# Tuning a minibinder against an Oleidesulfovibrio FMN-binding protein

The target is a pyridoxamine 5'-phosphate oxidase-related FMN-binding protein from Oleidesulfovibrio, possibly just one domain of it.

Target sequence: MHRHNRETTSPETIEAILSRATWCTVSMVTPQGTPYAVPLNYGHQGTTLYAHCALRGTKLDILRHNPRVWVTVVSNAVFYDGGPDAGACKAGTFFSSLMASGTAQIITAEDERLHAMQCLLQQFGIADRPLGDAMRVTTLIRIDLGDITTKERPAP

Starting binder, 71 residues: DEEEREREEEARLVYFFFFSFVDDDDEGVARELERLFASFPDDPAAVDRALAILEAFIERLLRREERRRRQ

The predicted pose of the binder on its target:
């Protein structure tokens, strides 16, 4: 019917990648126009990510100036040597990845901060914990993902 | 395998808190923890040492923040 480039990223694939990983790379642009990127733990609810970090630091200064980010999640990244019967020509790196635009906001409302931390703990499979004093030294960040693409090369 | 599961949960706790300290101001703590990560999760002593380092650092941050709030 139509000749066109079609990009399909299923909600199931997005959820599977986001559920498998525990950290992402968040890339941002400094006030000088240069790239800056850091790894962050995340939790998620749908395609909203929640990250945590210290109260101060370069990433927070950048995000207060420019909240636009690029997010990458890579999971299941392994080198496969082709197996004992396959020889080197079947070797390669296998992975699942998600790449997305996003907008980052530092969370100020306490109920949203608690929700973000709950999503983070759930992502890591960590039992509920008393977080009161740690919350006083933790910044929580909400990242709303925009356009999402996925790429997978599953192992044989 | 209960022992292996508990060790894995402890390693997850270390990783969870590790990224809270990966910042320009805390590079020394992050580097020390990364060295211990090379032994995870097969060395329970490395996990125990990493938890102790994180706990001590969180206590220091709490004291530092309390001083700033009083100034």
């Amino acid at each position: 019917m139509h000749r066109h480039n079609r990009e399909t990223t299923s909600p199931e694939t997005i959820e599977a990648i986001l559920s498998r990983a525990t950290w992402c790379t968040v890339s941002m642009v400094t006030p000088q126009g240069t790239p800056y990127a850091v790894p962050l733990n995340y939790g998620h609810q749908g395609t909203t990510l929640y990250a945590h970090c210290a109260l101060r630091g370069t990433k927070l200064d950048i995000l207060r100036h420019n909240p636009r980010v690029w997010v990458t999640v890579v999971s299941n990244a392994v080198f496969y040597d082709g197996g004992p019967d396959a020889g080197a020509c079947k070797a390669g790196t296998f992975f699942s990845s998600l790449m997305a635009s996003g907008t980052a906001q530092i969370i100020t409302a306490e109920d949203e901060r608690l929700h973000a931390m709950q999503c983070l703990l759930q992502q890591f499979g960590i039992a509920d914990r008393p977080l009161g004093d740690a919350m006083r030294v933790t910044t929580l960040i909400r990242i709303d993902l925009g356009d999402i693409t996925t790429k997978e090369r599953p192992a044989p | 395998d209960e022992e292996e599961r508990e060790r894995e949960e402890e390693a997850r706790l270390v990783y969870f808190f590790f990224f809270s300290f990966v910042d320009d101001d805390d590079e020394g703590v992050a580097r020390e923890l990364e060295r211990l990560f090379a032994s995870f999760p097969d060395d329970p002593a490395a996990v125990d040492r990493a938890l102790a380092i994180l706990e001590a650092f969180i206590e220091r941050l709490l004291r530092r923040e309390e001083r700033r709030r009083r100034q």

The site on the target spans strands carrying Asn41 and His52, a hydrophobic helical patch from Met117 to Phe124, and neighbouring segments bearing Arg56, Asp128, Arg129 and Arg136.

All structures and binding outcomes here are computed predictions, not measurements. Each candidate carries one mutation and is compared with the template, the best design so far.

## The charged patches at Arg56 and Arg129

R68W replaces binder Arg68, which rests against the similarly charged target Arg56. Is the effect on affinity enhancing, neutral or detrimental?

Result: Neutral, by prediction, so the template stays. Trp68 still lies against Arg56, without the repulsion. Binder Ser20 loses its backbone hydrogen bond to target Ala54, which may offset any benefit.

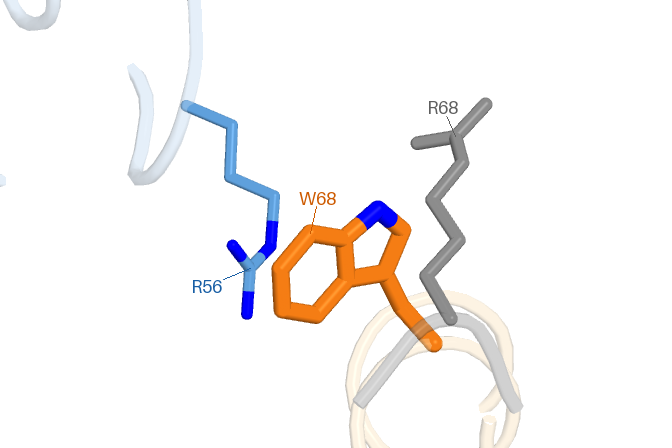
R68W beside target Arg56, with the old binder overlaid on the new pose, the old side chain gray, the new one orange and the target residue blue. In every panel, a dashed line is a polar contact in that particular model; a bond that most other predictions lack is treated as absent in the text.

E10D shortens binder Glu10, a helix 1 residue with no lasting target contact. Would it hurt binding?

Result: No, it is predicted to help greatly, and this candidate becomes the template. Asp10 forms a salt bridge with target Arg129. The charge is unchanged, so the shorter side chain probably positions it better.

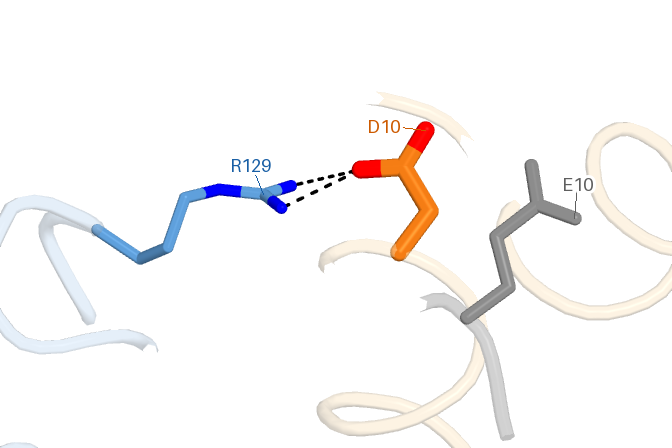
E10D with target Arg129.

## Along the binder's third helix

E65I replaces binder Glu65, which touches target Leu55 and forms a salt bridge with Arg56. Which binds more tightly, candidate or template?

Result: The template, by a wide predicted margin. Ile65 keeps the Leu55 contact, but the salt bridge goes, as does binder Arg68's packing against Arg56. Either the lost polar group or isoleucine's shape, branched next to the backbone, could be responsible.

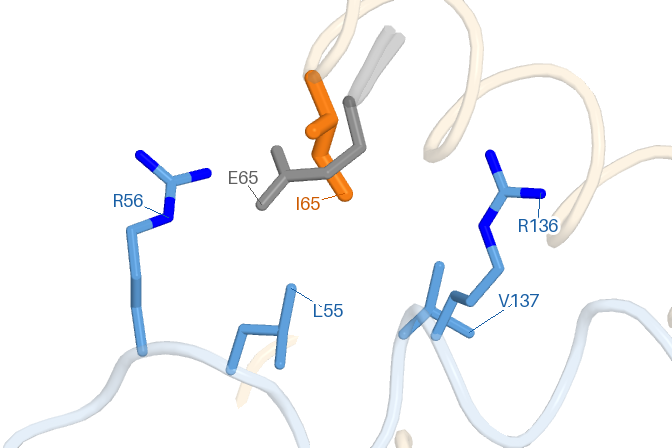
E65I with target Leu55, Arg56, Arg136 and Val137.

L62V trims binder Leu62, which sits against target Asp133, Arg136 and Val137. Is this candidate worth pursuing?

Result: Not for binding, which is predicted to be about the same. Val62 reaches the same partners, and binder Glu66 gains packing against Arg136. Leucine's extra length seems unnecessary.

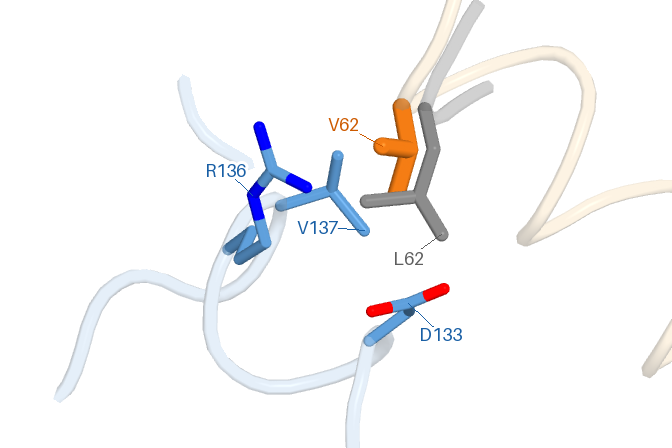
L62V with target Asp133, Arg136 and Val137.

E65V puts valine in place of binder Glu65, the partner of target Leu55 and Arg56. How would you classify its effect on affinity?

Result: Strongly detrimental in the prediction. The model finds no reliable placement for this binder, so its contacts cannot be read. Valine, like isoleucine, is nonpolar and branched at the beta carbon, suggesting that such side chains suit this helical position poorly.

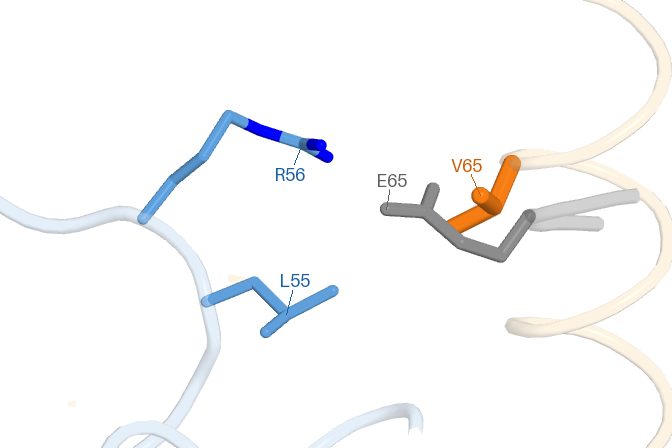
E65V with target Leu55 and Arg56.

## The Asp128 loop and the binder's other helices

E9K reverses the charge of binder Glu9, which lies on helix 1 near target Asp128. Would it weaken the binder's hold?

Result: No, it is expected to help, and E9K joins E10D in the template. Lys9 forms a salt bridge with Asp128 and rests against target Ile126 and Arg129. Binder Glu6 gains a salt bridge and a backbone hydrogen bond with Arg129. These attractions apparently outweigh the new like-charge pairings of Lys9 with Arg129 and Glu6 with Asp128.

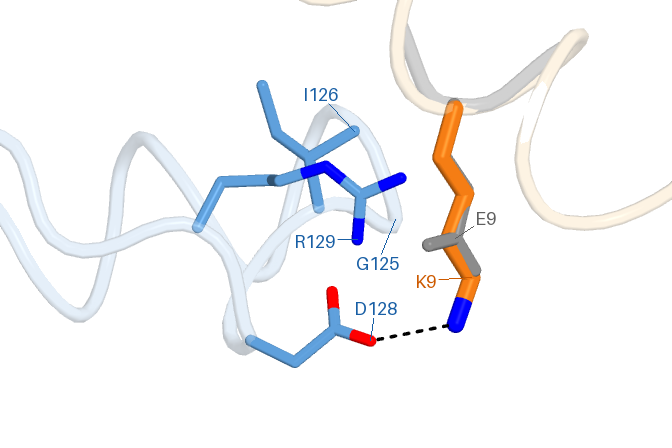
E9K with target Gly125, Ile126, Asp128 and Arg129.

S39R adds a positive charge at binder Ser39, on helix 2, which has no stable target contact. Does the candidate or the template bind more tightly?

Result: Neither; they look equivalent in the model. Arg39 also finds no steady partner, probably because it is too far from the target.

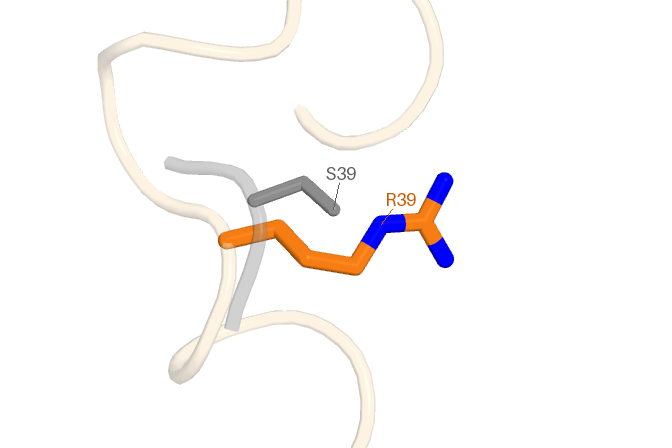
S39R, with no target residue near enough to draw.

L61F enlarges binder Leu61, which meets target Val137 from helix 3. Is this mutation worth keeping?

Result: No, predicted binding is worse. Phe61 touches target Leu55 as well as Val137, and binder Asp24 and Ile58 gain contacts. However, binder Glu65 loses Leu55, and Glu6 loses its hydrogen bond to target Arg129. The ring may displace interactions more useful than those it adds.

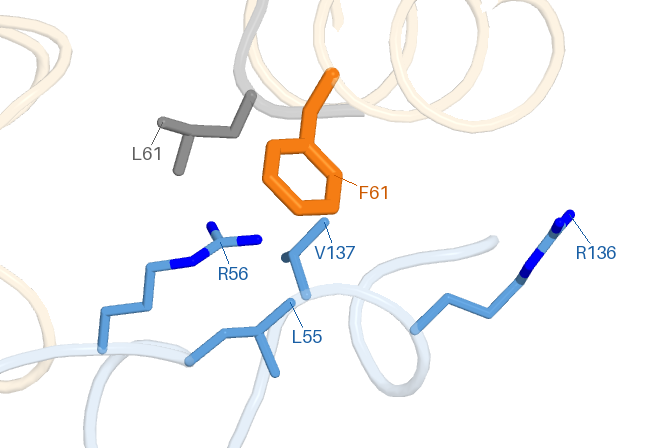
L61F with target Leu55, Arg56, Arg136 and Val137.

## The first helix, the strands and the hydrophobic patch

F19E puts an acid in place of binder Phe19, whose ring lies across target Trp23, Pro39, Leu40 and Asn41. Is that enhancing, neutral or detrimental?

Result: Neutral, as computed. Glu19 keeps only Asn41, while binder Phe17 picks up target Met117 and binder Ile58 picks up Asp133 and Val137. Either the ring contributes little or these gains compensate.

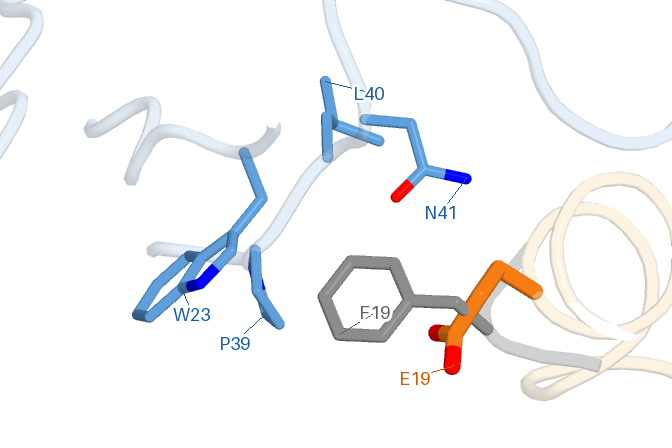
F19E with target Trp23, Pro39, Leu40 and Asn41.

F21Y adds a hydroxyl to binder Phe21, which nestles against target Cys53, Ala54 and Thr138. Would binding suffer?

Result: No, the prediction shows no real effect. Tyr21 retains those contacts and adds a hydrogen bond to Thr138, which may only repay the cost of taking the hydroxyl out of water.

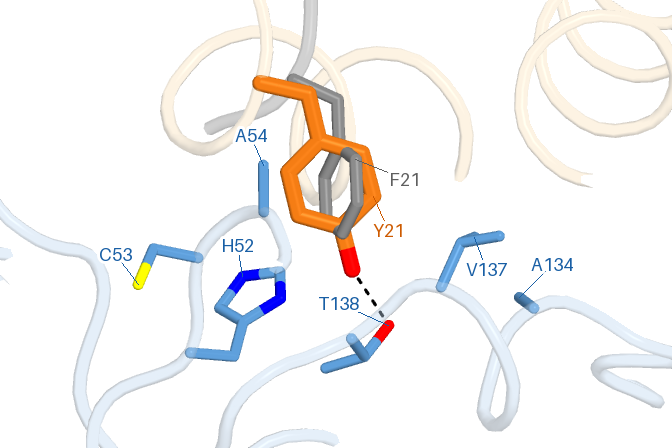
F21Y with target residues including Cys53, Ala54 and Thr138.

V14I slightly enlarges binder Val14, which makes no persistent target contact. Which holds the target better, candidate or template?

Result: The template is predicted to. Ile14 has no steady contact either, so direct interactions do not explain the drop. An indirect shift is possible: binder Lys9 loses target Ile126 and binder Glu6 loses its hydrogen bond to Arg129, although binder Ile58 gains packing.

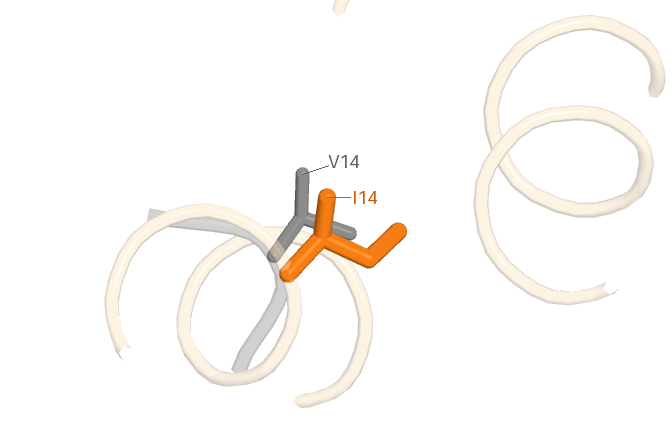
V14I, with no target residue within drawing range.

F19V shrinks binder Phe19, the ring covering target Trp23, Pro39, Leu40 and Asn41. Is it worth taking forward?

Result: Not for affinity, which is modelled as essentially unchanged. Val19 only grazes Asn41, while binder Arg12, Phe16 and Phe17 gain contacts with target Phe124, Asn41 and Met117, respectively. Together with F19E, this suggests the ring is dispensable.

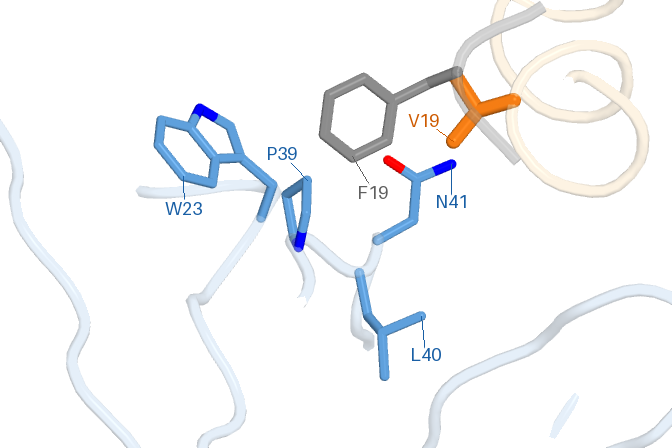
F19V with target Trp23, Pro39, Leu40 and Asn41.

F16Y adds a hydroxyl to binder Phe16, which sits among target His52, Met117, Leu120, Leu121, Phe124 and Ile126 and makes a backbone hydrogen bond to Asn41. Does affinity rise, hold or fall?

Result: Predicted affinity falls sharply. Tyr16 hydrogen-bonds to His52 but loses Met117, Ile126 and the Asn41 bond. The largely hydrophobic pocket probably cannot take the hydroxyl without the ring shifting.

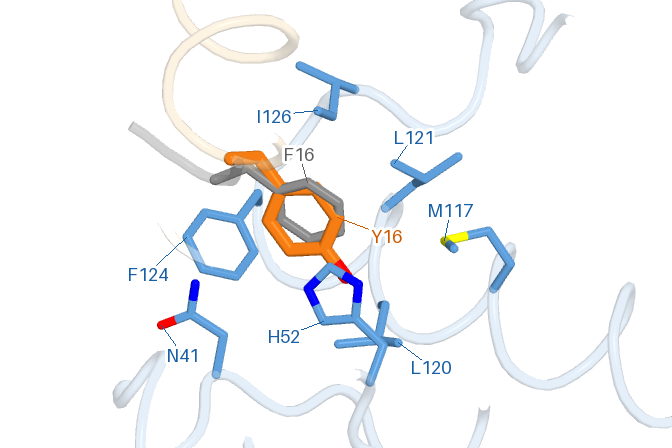
F16Y with target Asn41, His52, Met117, Leu120, Leu121, Phe124 and Ile126.

S20V removes the hydroxyl of binder Ser20, which touches target His52 and hydrogen-bonds to it and to Asn41. Would that hurt?

Result: No, little change is expected. Val20 gives up the hydrogen bonds and leans on target His52 and Cys53, so nonpolar packing may stand in for them.

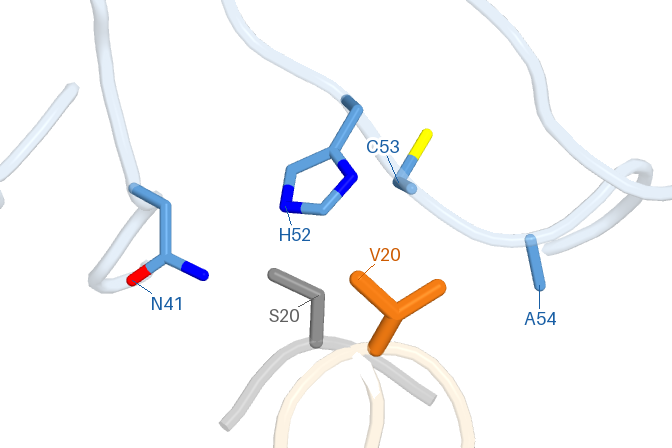
S20V with target Asn41, His52, Cys53 and Ala54.

## The pocket and its surrounding loops

E65H substitutes histidine for binder Glu65, which contacts target Leu55 and pairs with Arg56. Which binds more tightly, this candidate or the template?

Result: Neither; the predictions are comparable. His65 keeps Leu55 and loses the salt bridge, just as Ile65 does. Losing that bridge therefore cannot alone explain E65I and E65V, and their branching or lack of polarity is the likelier cause.

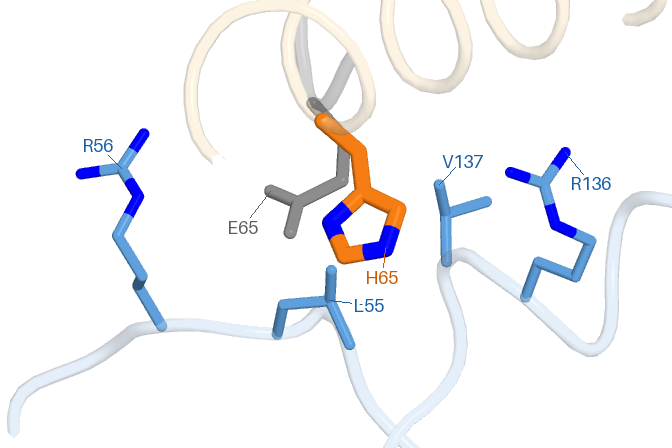
E65H with target Leu55, Arg56, Arg136 and Val137.

F16G removes the side chain of binder Phe16 from the pocket between target His52 and the hydrophobic patch. Is this candidate worth pursuing?

Result: No, it is predicted to bind far worse, and no dependable bound arrangement emerges. Glycine presumably leaves the pocket empty and may also loosen helix 1.

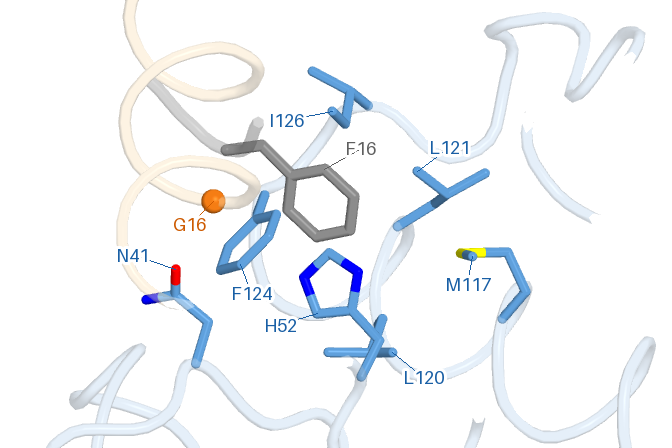
F16G with target Asn41, His52, Met117, Leu120, Leu121, Phe124 and Ile126.

K9W replaces binder Lys9, which lies along target Ile126 and Arg129 and pairs with Asp128. Is the mutation enhancing, neutral or detrimental?

Result: Highly detrimental to modelled affinity. Trp9 preserves the packing but loses the salt bridge, and binder Glu6 loses its bonds to Arg129. Since lysine also outperforms glutamate, positive charge here probably helps organize this network.

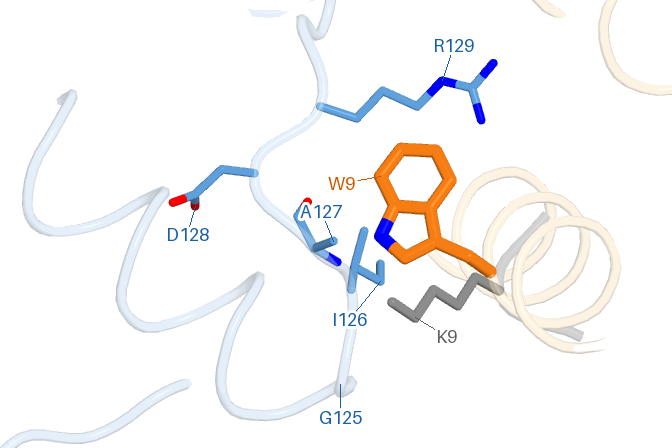
K9W with the target loop from Gly125 to Arg129.

F21H puts a smaller, polar ring at binder Phe21, against target Cys53, Ala54 and Thr138. Would it hurt how the binder sticks?

Result: No, it is predicted to help, and this candidate becomes the template. His21 still touches Ala54 and Thr138, and it hydrogen-bonds to Thr138 and the backbone of target Val137. The Cys53 contact goes, as does binder Phe19's contact with target Trp23. Tyrosine also bonds to Thr138 without benefit, so the backbone bond or smaller ring probably makes the difference.

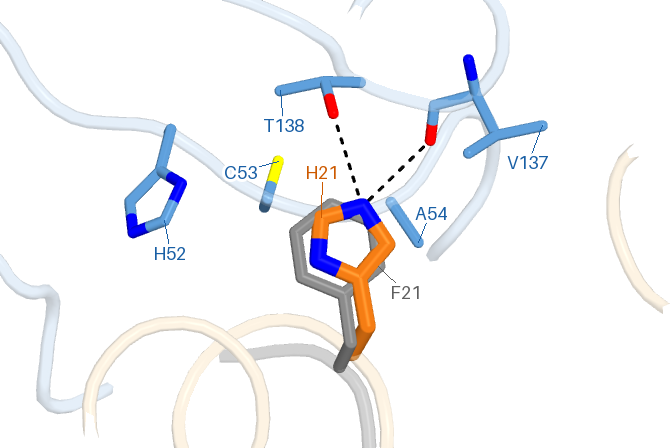
F21H with target His52, Cys53, Ala54, Val137 and Thr138.

## The whole interface

The best design carries E9K, E10D and F21H. Its interface is confidently modelled, and it is predicted to bind far better than the start.

Final sequence: DEEEREREKDARLVYFFFFSHVDDDDEGVARELERLFASFPDDPAAVDRALAILEAFIERLLRREERRRRQ

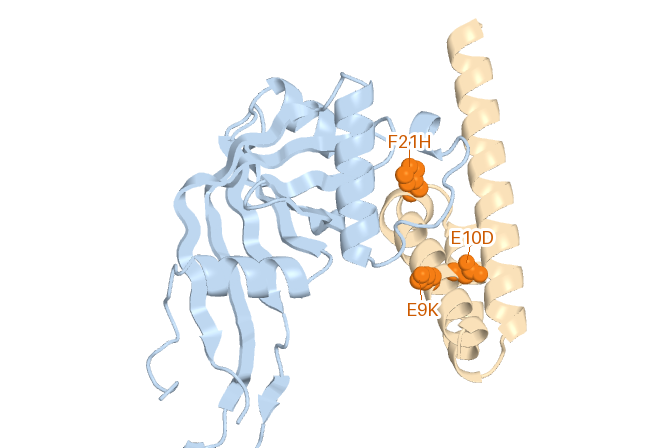
The final complex, with the target pale blue, the binder pale orange and the side chains changed by E9K, E10D and F21H as orange spheres.

What does this target want from a binder? On helix 1, the predictions favor Phe16 filling the hydrophobic pocket, Lys9 and Asp10 pairing with target Asp128 and Arg129, and a compact, polar His21 bonding to target Val137 and Thr138. On helix 3, they favor leucine over phenylalanine at position 61, and glutamate or histidine at 65. Binder positions 19, 20, 39, 62 and 68 tolerate the mutations tried, without clear gain.

The predictions argue most strongly against tyrosine or glycine at binder position 16, tryptophan at 9, and beta-branched hydrophobic residues at 65. They also disfavor isoleucine at 14, even though that position makes no steady contact with the target.